# Mutations of a helical minibinder against a bacterial methylated-DNA--[protein]-cysteine S-methyltransferase

The binder covers a largely helical surface of bacterial methylated-DNA--[protein]-cysteine S-methyltransferase, a DNA repair protein. Nonpolar patches on this surface lie among arginines, acidic residues and adjoining loops, and both binder helices contact it. All structures and effects on binding described here are inferred by computation, not observed in experiments.

Target sequence: MSPALYEAGYSSTSRVYERAHEQLGMTPATYARGGAGIGIAYVTVPTSLGRLVVAASERGVCRVALGDNAAALKADLLAEFPAARVVQDKSGKLHGWVTAILAYLDGREPDLDLPLDIRATAFQRRVWQELQKIPFGQTRTYTEVARRIGQPTAVRAVARACAMNPAALVIPCHRVVRENGDLGGYRWGIERKRSLLTKENGDMQKLGNRRSSG

Starting binder sequence: SAEIERKLRNVLAEIFPLFSQLESLMSELRNTGDPGQRAFLREMIEDTAAQIEKAFDRYEAYKEERRRQ

In silico complex, binder last:
């Protein structure tokens, strides 16, 4: 009997899969994840924050993830898109986007404006679109984001949507913090969030050469 | 009615991304050793499953409403 099975899914995930069978007549993987017939290319590269995977369809970037293990990052990608044809990019078609992300991480380019093709609830889309408006080197609070999407009481739901972000850096959820300055959480690890914020603050000071004035 | 059919489609459009996200989170949990990150991922998994349950509740209610018409 596997402890991981009991930990990961017995109480909550088993129930939702049972309901999927009961109410939809089949598993979600076979019914319509929207991945059937979609080609996804990916590449994994080393960075100062560990391994980076960038995955994209013909329509745009569908995942940017950070981790310590390239095989694990691939496994996570396959789990998200079980019906898609996922292949490693050997032709170099993702080169431009990977180069842009690496330049951003190195502090050479403050803006990261890549096309996205992500699967989201309507609420997640509203939150993630608002996050993309946060300028390099700045932060917002979860409360401020909730206000800006017109749902000022949905602060916890905003935090959960930020944590669910599939495209690190391109959707800059690392720029959202608590009102007291606490970082909150980060899907790719709180230490990576701290590193990103520290570097952006340092790079902004270098890029934003203000003259002294009286 | 056309309104009920649209509501059913909208709930399905909500449910499917959540299942994809749930499966990715479960994979991430299996691949993460750090206790703090594991606790964070478990909370995200529980939250995602709860959202799916609520969406299924709405789906069932709309199907029942449709049958009464």
């Amino acid at each position: 009997m596997s402890p991981a099975l009991y930990e990961a899914g017995y109480s909550s995930t088993s129930r939702v899969y049972e309901r999927a069978h009961e109410q939809l007549g089949m598993t979600p993987a076979t019914y319509a994840r929207g991945g059937a017939g979609i080609g996804i290319a990916y590449v994994t590269v080393p960075t100062s924050l560990g391994r980076l995977v960038v995955a994209a369809s013909e329509r745009g970037v569908c995942r940017v993830a950070l981790g310590d293990n390239a095989a694990a990052l691939k496994a996570d990608l396959l789990a998200e898109f079980p019906a898609a044809r996922v292949v490693q990019d050997k032709s170099g078609k993702l080169h431009g986007w990977v180069t842009a992300i690496l330049a951003y991480l190195d502090g050479r380019e403050p803006d990261l404006d890549l096309p996205l093709d992500i699967r989201a609830t309507a609420f997640q889309r509203r939150v993630w679109q608002e996050l993309q408006k946060i300028p390099f080197g700045q932060t917002r609070t979860y409360t401020e984001v909730a206000r800006r999407i017109g749902q000022p009481t949905a602060v916890r739901a905003v935090a959960r949507a930020c944590a669910m972000n599939p495209a690190a850096l391109v959707i800059p959820c690392h720029r959202v913090v608590r009102e007291n300055g606490d970082l909150g959480g980060y899907r790719w690890g709180i230490e990576r969030k701290r590193s990103l914020l520290t570097k952006e603050n340092g790079d902004m000071q270098k890029l934003g050469n203000r003259r002294s004035s009286g | 009615s056309a309104e009920i059919e649209r509501k059913l489609r909208n709930v399905l459009a909500e449910i499917f991304p959540l299942f994809s996200q749930l499966e990715s989170l479960m994979s991430e949990l299996r691949n993460t050793g750090d206790p703090g990150q594991r606790a964070f991922l478990r909370e995200m998994i529980e939250d995602t499953a709860a959202q799916i349950e609520k969406a299924f509740d709405r789906y069932e209610a709309y199907k029942e409403e449709r049958r009464r018409q």

Each candidate is made from and compared with the current lead, initially the starting design. All mutations are in the binder.

## 1. I45R

Binder I45, in helix 2, only grazes target T13. The predicted effect of arginine here is positive, and the candidate becomes the current lead.

R45 itself makes only marginal contact with target G9 and T13. However, binder E46 gains a hydrogen bond to target S12 and binder D47 a salt bridge with target R160, while binder L22 leaves target T13. The benefit may therefore come indirectly, through better placement of neighboring polar groups.

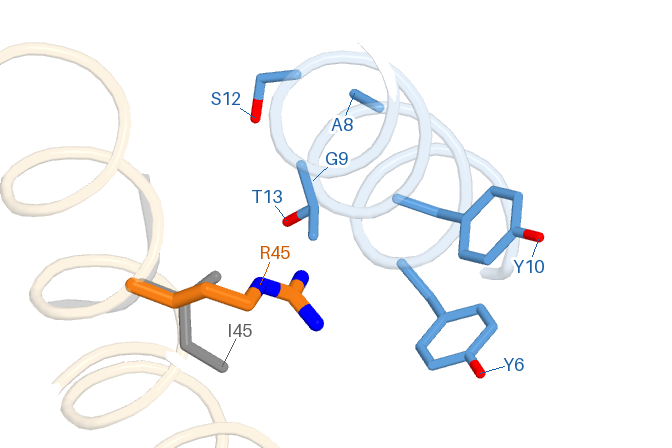
I45R is shown near target G9, S12 and T13, with the old side chain gray, the new one orange and target residues blue. Here and below, any dashes link polar atoms that lie close in one sampled model; only those that persist from model to model count as bonds in the text.

## 2. L18Y and L25I

In helix 1, L18 rests against target T121 and L25 against target M164. Changing them to tyrosine and isoleucine is predicted to be severely damaging, and neither mutation is kept.

No reliable bound arrangement emerges, so contacts cannot explain the result. Tyrosine's bulk or isoleucine's branching near the backbone could each disturb the fit.

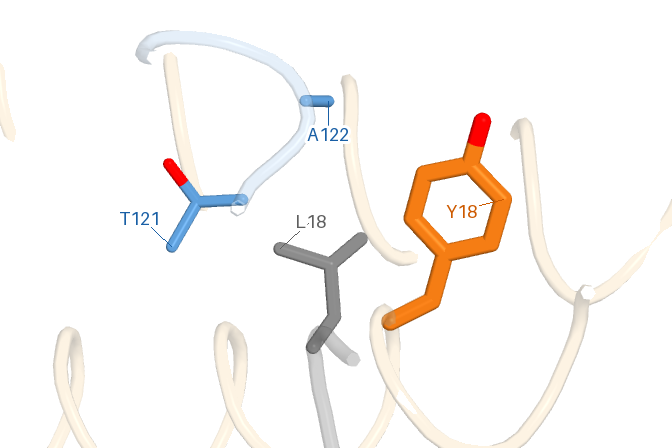
L18Y is shown beside target T121 and A122.

## 3. F16L and L25F

This candidate alters helix 1 at F16, which contacts target M26, and L25, which contacts target M164. It is far inferior by the score and is set aside.

L16 only brushes target M26 and Y31, whereas F25 reaches target M164 and R187, and binder L22 regains target T13. Lost aromatic packing at position 16 or crowding at position 25 could be responsible.

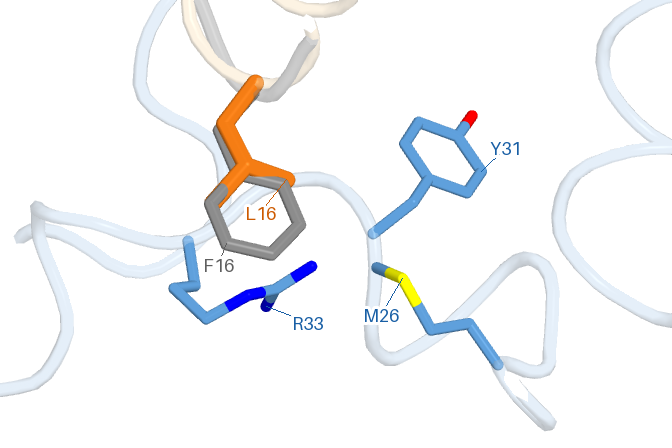
F16L appears with target M26, Y31 and R33.

## 4. L25Q

Glutamine replaces the helix 1 leucine that lies against target M164. The mutation is computed to be strongly unfavorable, so L25 stays.

Q25 scarcely reaches the methionine. Binder E14 and E28 lose hydrogen bonds to target A122 and D76, respectively, and binder S24 loses its packing with target E80. A polar amide probably makes a poor partner for the nonpolar methionine, loosening other parts of the helix.

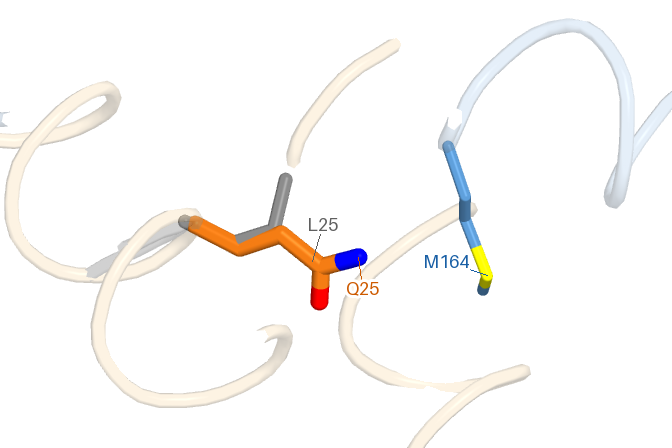
L25Q is drawn next to target M164.

## 5. P17R

P17, in helix 1, sits against target loop residues R119 and A120. Arginine in its place is expected to hurt considerably, and the current lead stands.

R17 keeps target R119 but loses A120, and binder E14 and L18 come away from target T121. The long side chain may not fit against this loop, and its positive charge near another arginine may add to the cost.

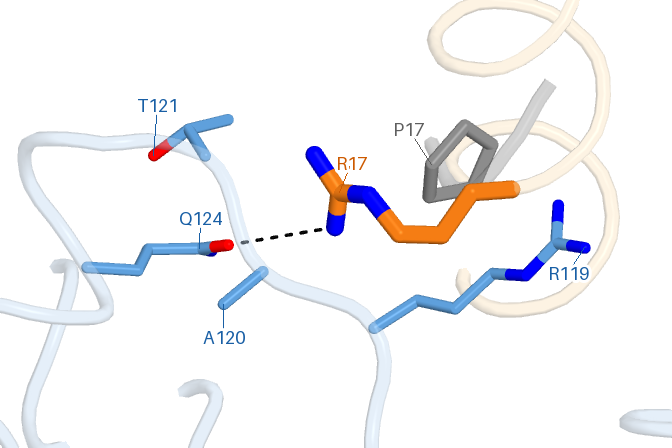
P17R is shown with target R119, A120, T121 and Q124.

## 6. E28Q

E28, in helix 1, forms salt bridges with target R63 and R187 but also lies against the like-charged target D76. Glutamine is predicted to be advantageous and is carried forward.

Q28 retains a backbone hydrogen bond to target D76, hydrogen-bonds to the side chain and backbone of target R187, and contacts target W188. Removing repulsion plausibly outweighs the loss of the salt bridges and of the hydrogen bond from binder N31 to target D76.

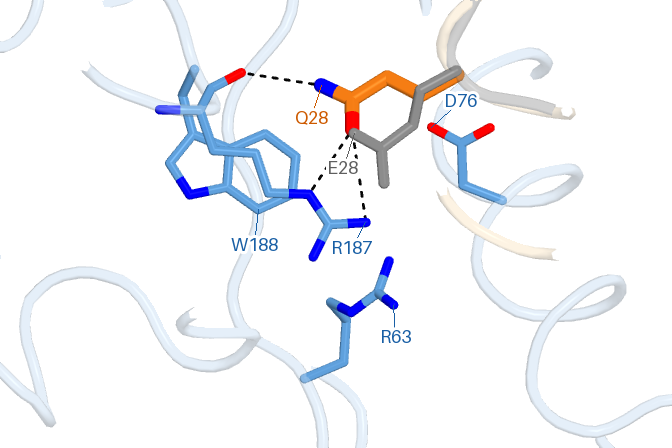
E28Q is shown among target R63, D76, R187 and W188.

## 7. L12V and E14W

In helix 1, L12 contacts target L24, while E14 contacts target T121 and hydrogen-bonds to the backbone of target A122. With valine and tryptophan, respectively, the predicted effect is negative, and both are dropped.

The new residues keep the same packing partners, and binder F19 gains target M26, but the hydrogen bond disappears. That loss or valine's shorter reach may account for the decline.

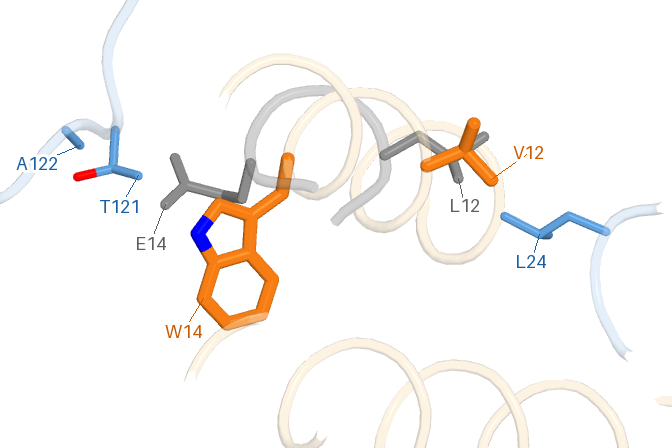
E14W and L12V appear with target L24, T121 and A122.

## 8. L41W

L41, in helix 2, has only glancing contact with target R187. Tryptophan here is computed to be highly unfavorable and is not retained.

The binder can no longer be placed with confidence, leaving the cause uncertain. Even a position with little target contact may lack room for a large, rigid ring.

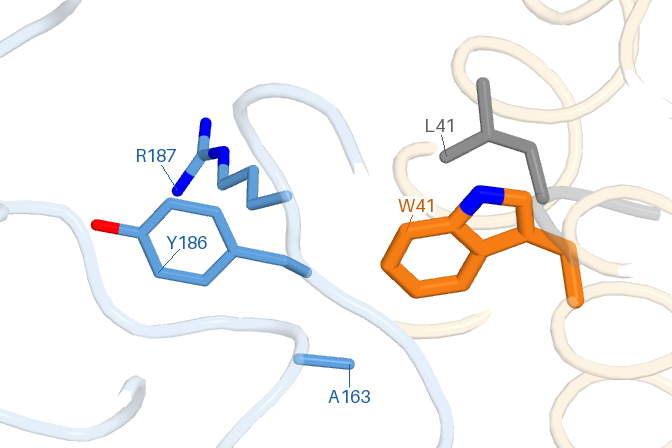
L41W is drawn near target A163, Y186 and R187.

## 9. D47H

Histidine replaces D47, a helix 2 residue that lies against target R160 and forms a salt bridge with it. By the score, this candidate is far inferior to the current lead, which is retained.

H47 still touches the arginine but offers no negative charge. The lost salt bridge is the likely cause, evidently not offset by new contacts from binder S20 and E23 to target E80 and A79.

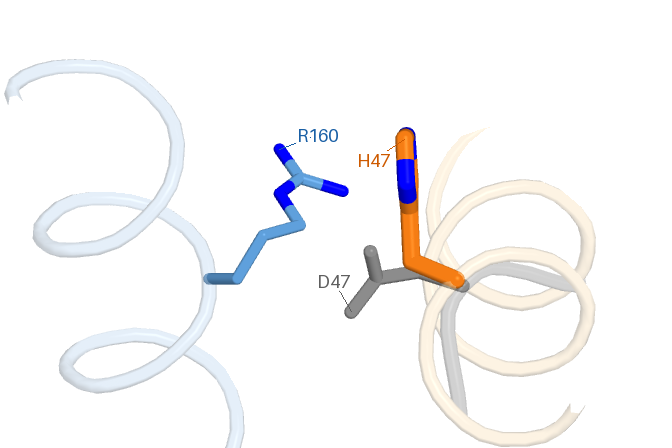
D47H is shown beside target R160.

## 10. A49I

A49, in helix 2, contacts target S12. Isoleucine is predicted to be tolerated, with no clear gain, so alanine remains.

I49 reaches target T13 as well as S12. There seems to be room here, but extra nonpolar contact with these small polar residues may be worth little.

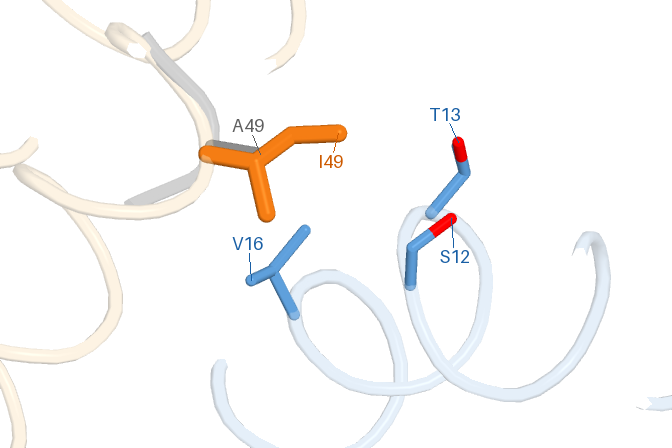
A49I appears with target S12, T13 and V16.

## 11. P17I and E53Y

P17 in helix 1 contacts target R119 and A120, while E53 in helix 2 touches target V16 and forms salt bridges with target R15 and R19. Together, isoleucine and tyrosine at these positions are expected to help, and both enter the current lead.

I17 preserves proline's contacts. Y53 gives up the salt bridges and lies against target V16 and R19, keeping a backbone hydrogen bond to the latter. Binder F16 also gains contact with target Y31. Replacing proline may regularize helix 1, and tyrosine may supply useful packing, but neither mutation can be credited alone.

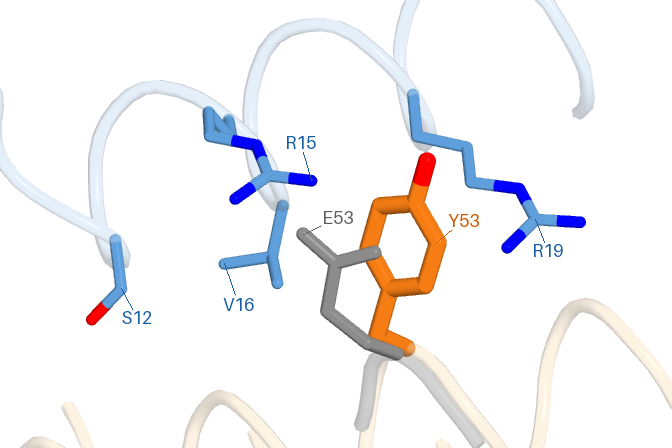
E53Y is shown with target S12, R15, V16 and R19.

## 12. E46Q

E46, in helix 2, hydrogen-bonds to target S12. The predicted effect of glutamine is essentially neutral, and the current lead is unchanged.

Q46 loses that bond and merely skims target G9. The bond probably contributes little, perhaps because water can replace it.

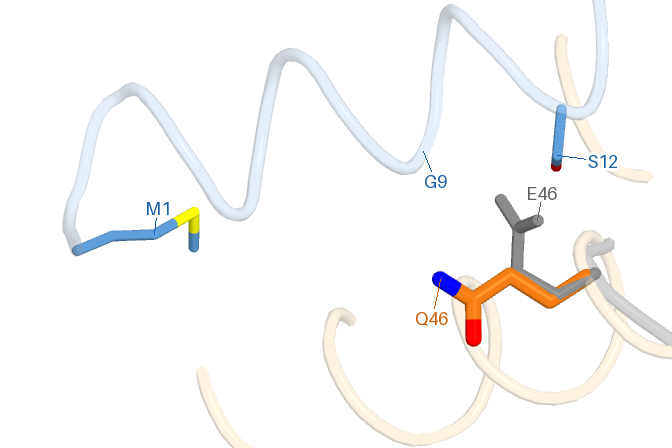
E46Q is drawn with target M1, G9 and S12.

## 13. A49L and Y53D

In helix 2, leucine replaces A49, which touches target S12, and aspartate replaces Y53, which rests on target V16 and R19. The candidate is about level with the current lead by the score and is not adopted.

L49 spans target S12, T13 and V16, while D53 restores salt bridges with target R15 and R19. Binder M26 loses target Y17, and binder E46 loses its bond to target S12. Gains and losses may cancel, or both positions may simply be permissive.

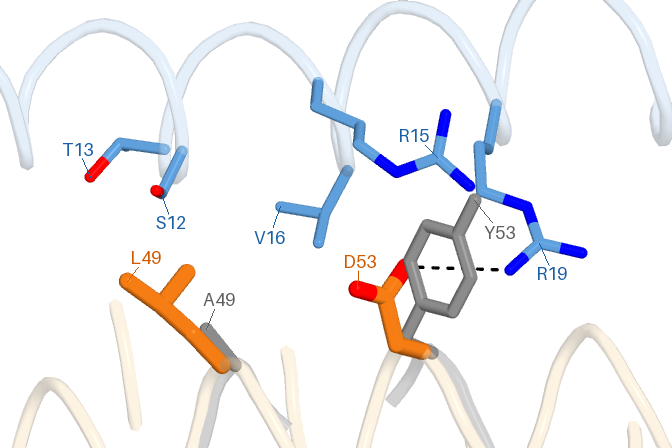
Y53D and A49L appear with target S12, T13, R15, V16 and R19.

## 14. F16Y and M26E

In helix 1, F16 contacts target Y31, and binder M26 lies against target T13 and Y17. Introducing tyrosine and glutamate, respectively, is computed to be unfavorable, so neither is carried forward.

Y16 spreads across target M26, T30 and Y31. Binder E26 hydrogen-bonds to target T13 but loses the packing with target Y17. Elsewhere some contacts form, while binder Y53 loses its hydrogen bond to target R19 and binder F56 leaves target Q23. Placing a charge where methionine covered an aromatic ring may be costly, although the effect is not isolated.

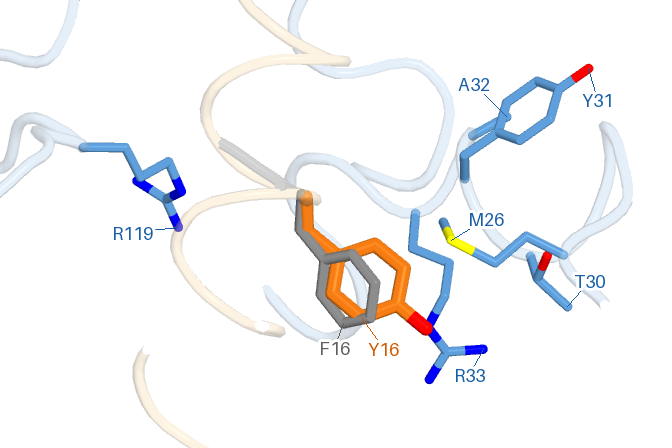
F16Y is shown near target M26, T30 and Y31.

## 15. I17F

I17, in helix 1, sits against target R119 and A120. Phenylalanine is expected to hurt greatly, and isoleucine stays.

The binder shifts, and F17 meets target Q124 instead. Despite new contacts elsewhere, binder L18 leaves target T121, and binder Q21 and S24 lose hydrogen bonds to target Q124 and R63. As with arginine, the side chain appears too large for the space beside the loop.

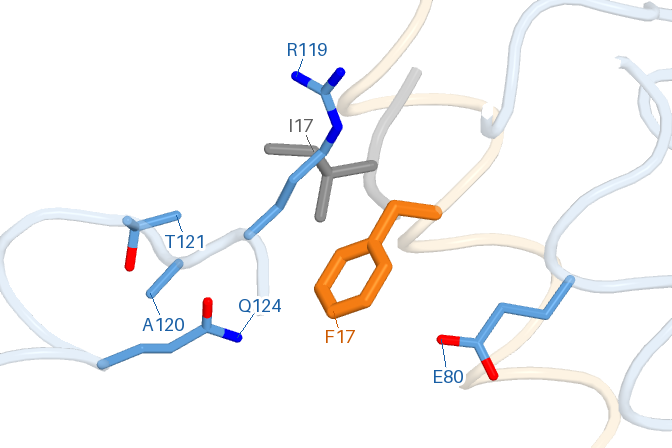
I17F is drawn with target R119, A120, T121 and Q124.

## 16. Q28T and I52Q

Q28 in helix 1 hydrogen-bonds to target D76 and R187, and I52 in helix 2 covers target V16. Substituting threonine and glutamine is predicted to be very damaging, and the candidate is discarded.

The modelled placement is too uncertain to interpret. Threonine may be too short to reach the arginine, or glutamine too polar for the valine.

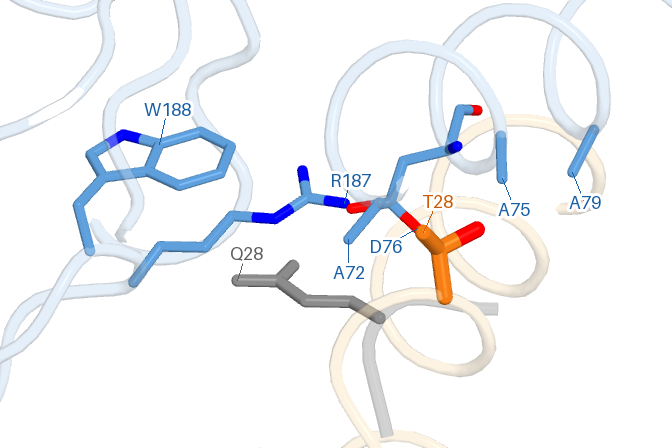
Q28T is laid onto the earlier design's pose, near target D76, R187 and W188.

## The resulting design and what the target favors

The best design is candidate 11, which carries P17I, E28Q, I45R and E53Y. It is far superior to the starting design by the score, and its interface is predicted with confidence.

Final binder sequence: SAEIERKLRNVLAEIFILFSQLESLMSQLRNTGDPGQRAFLREMREDTAAQIYKAFDRYEAYKEERRRQ

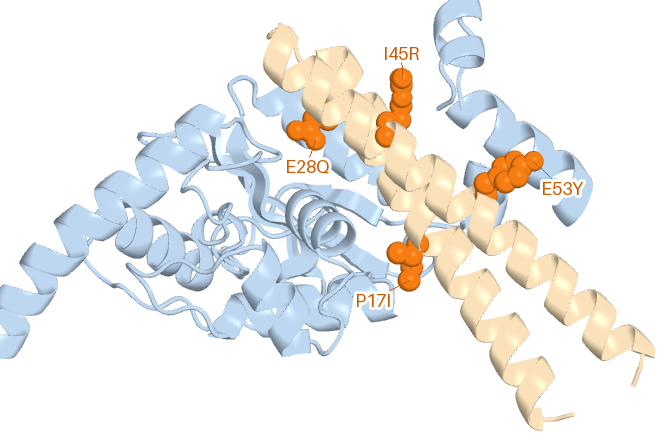
The final complex is shown with the target pale blue, the binder pale orange and side chains that differ from the start as orange spheres.

The predictions favor nonpolar coverage of two target patches. Binder L25 and M44 cover target M164, with leucine preferred at position 25. Binder F19, L22, M26, I52 and F56 cover the region around target V16, Y17 and A20, although none is varied alone. Beside target R119 and A120, binder position 17 suits a compact nonpolar residue.

Among polar binder positions, the predictions favor a neutral amide at 28, between target D76 and R187, an acid at 47 facing target R160, and arginine over isoleucine at 45. Binder Q21 and S24 supply further modelled hydrogen bonds, while positions 46, 49 and possibly 53 allow variation. The changes to avoid, by these predictions, are large side chains at 17, tryptophan at 41, a polar residue at 25 and loss of the negative charge at 47.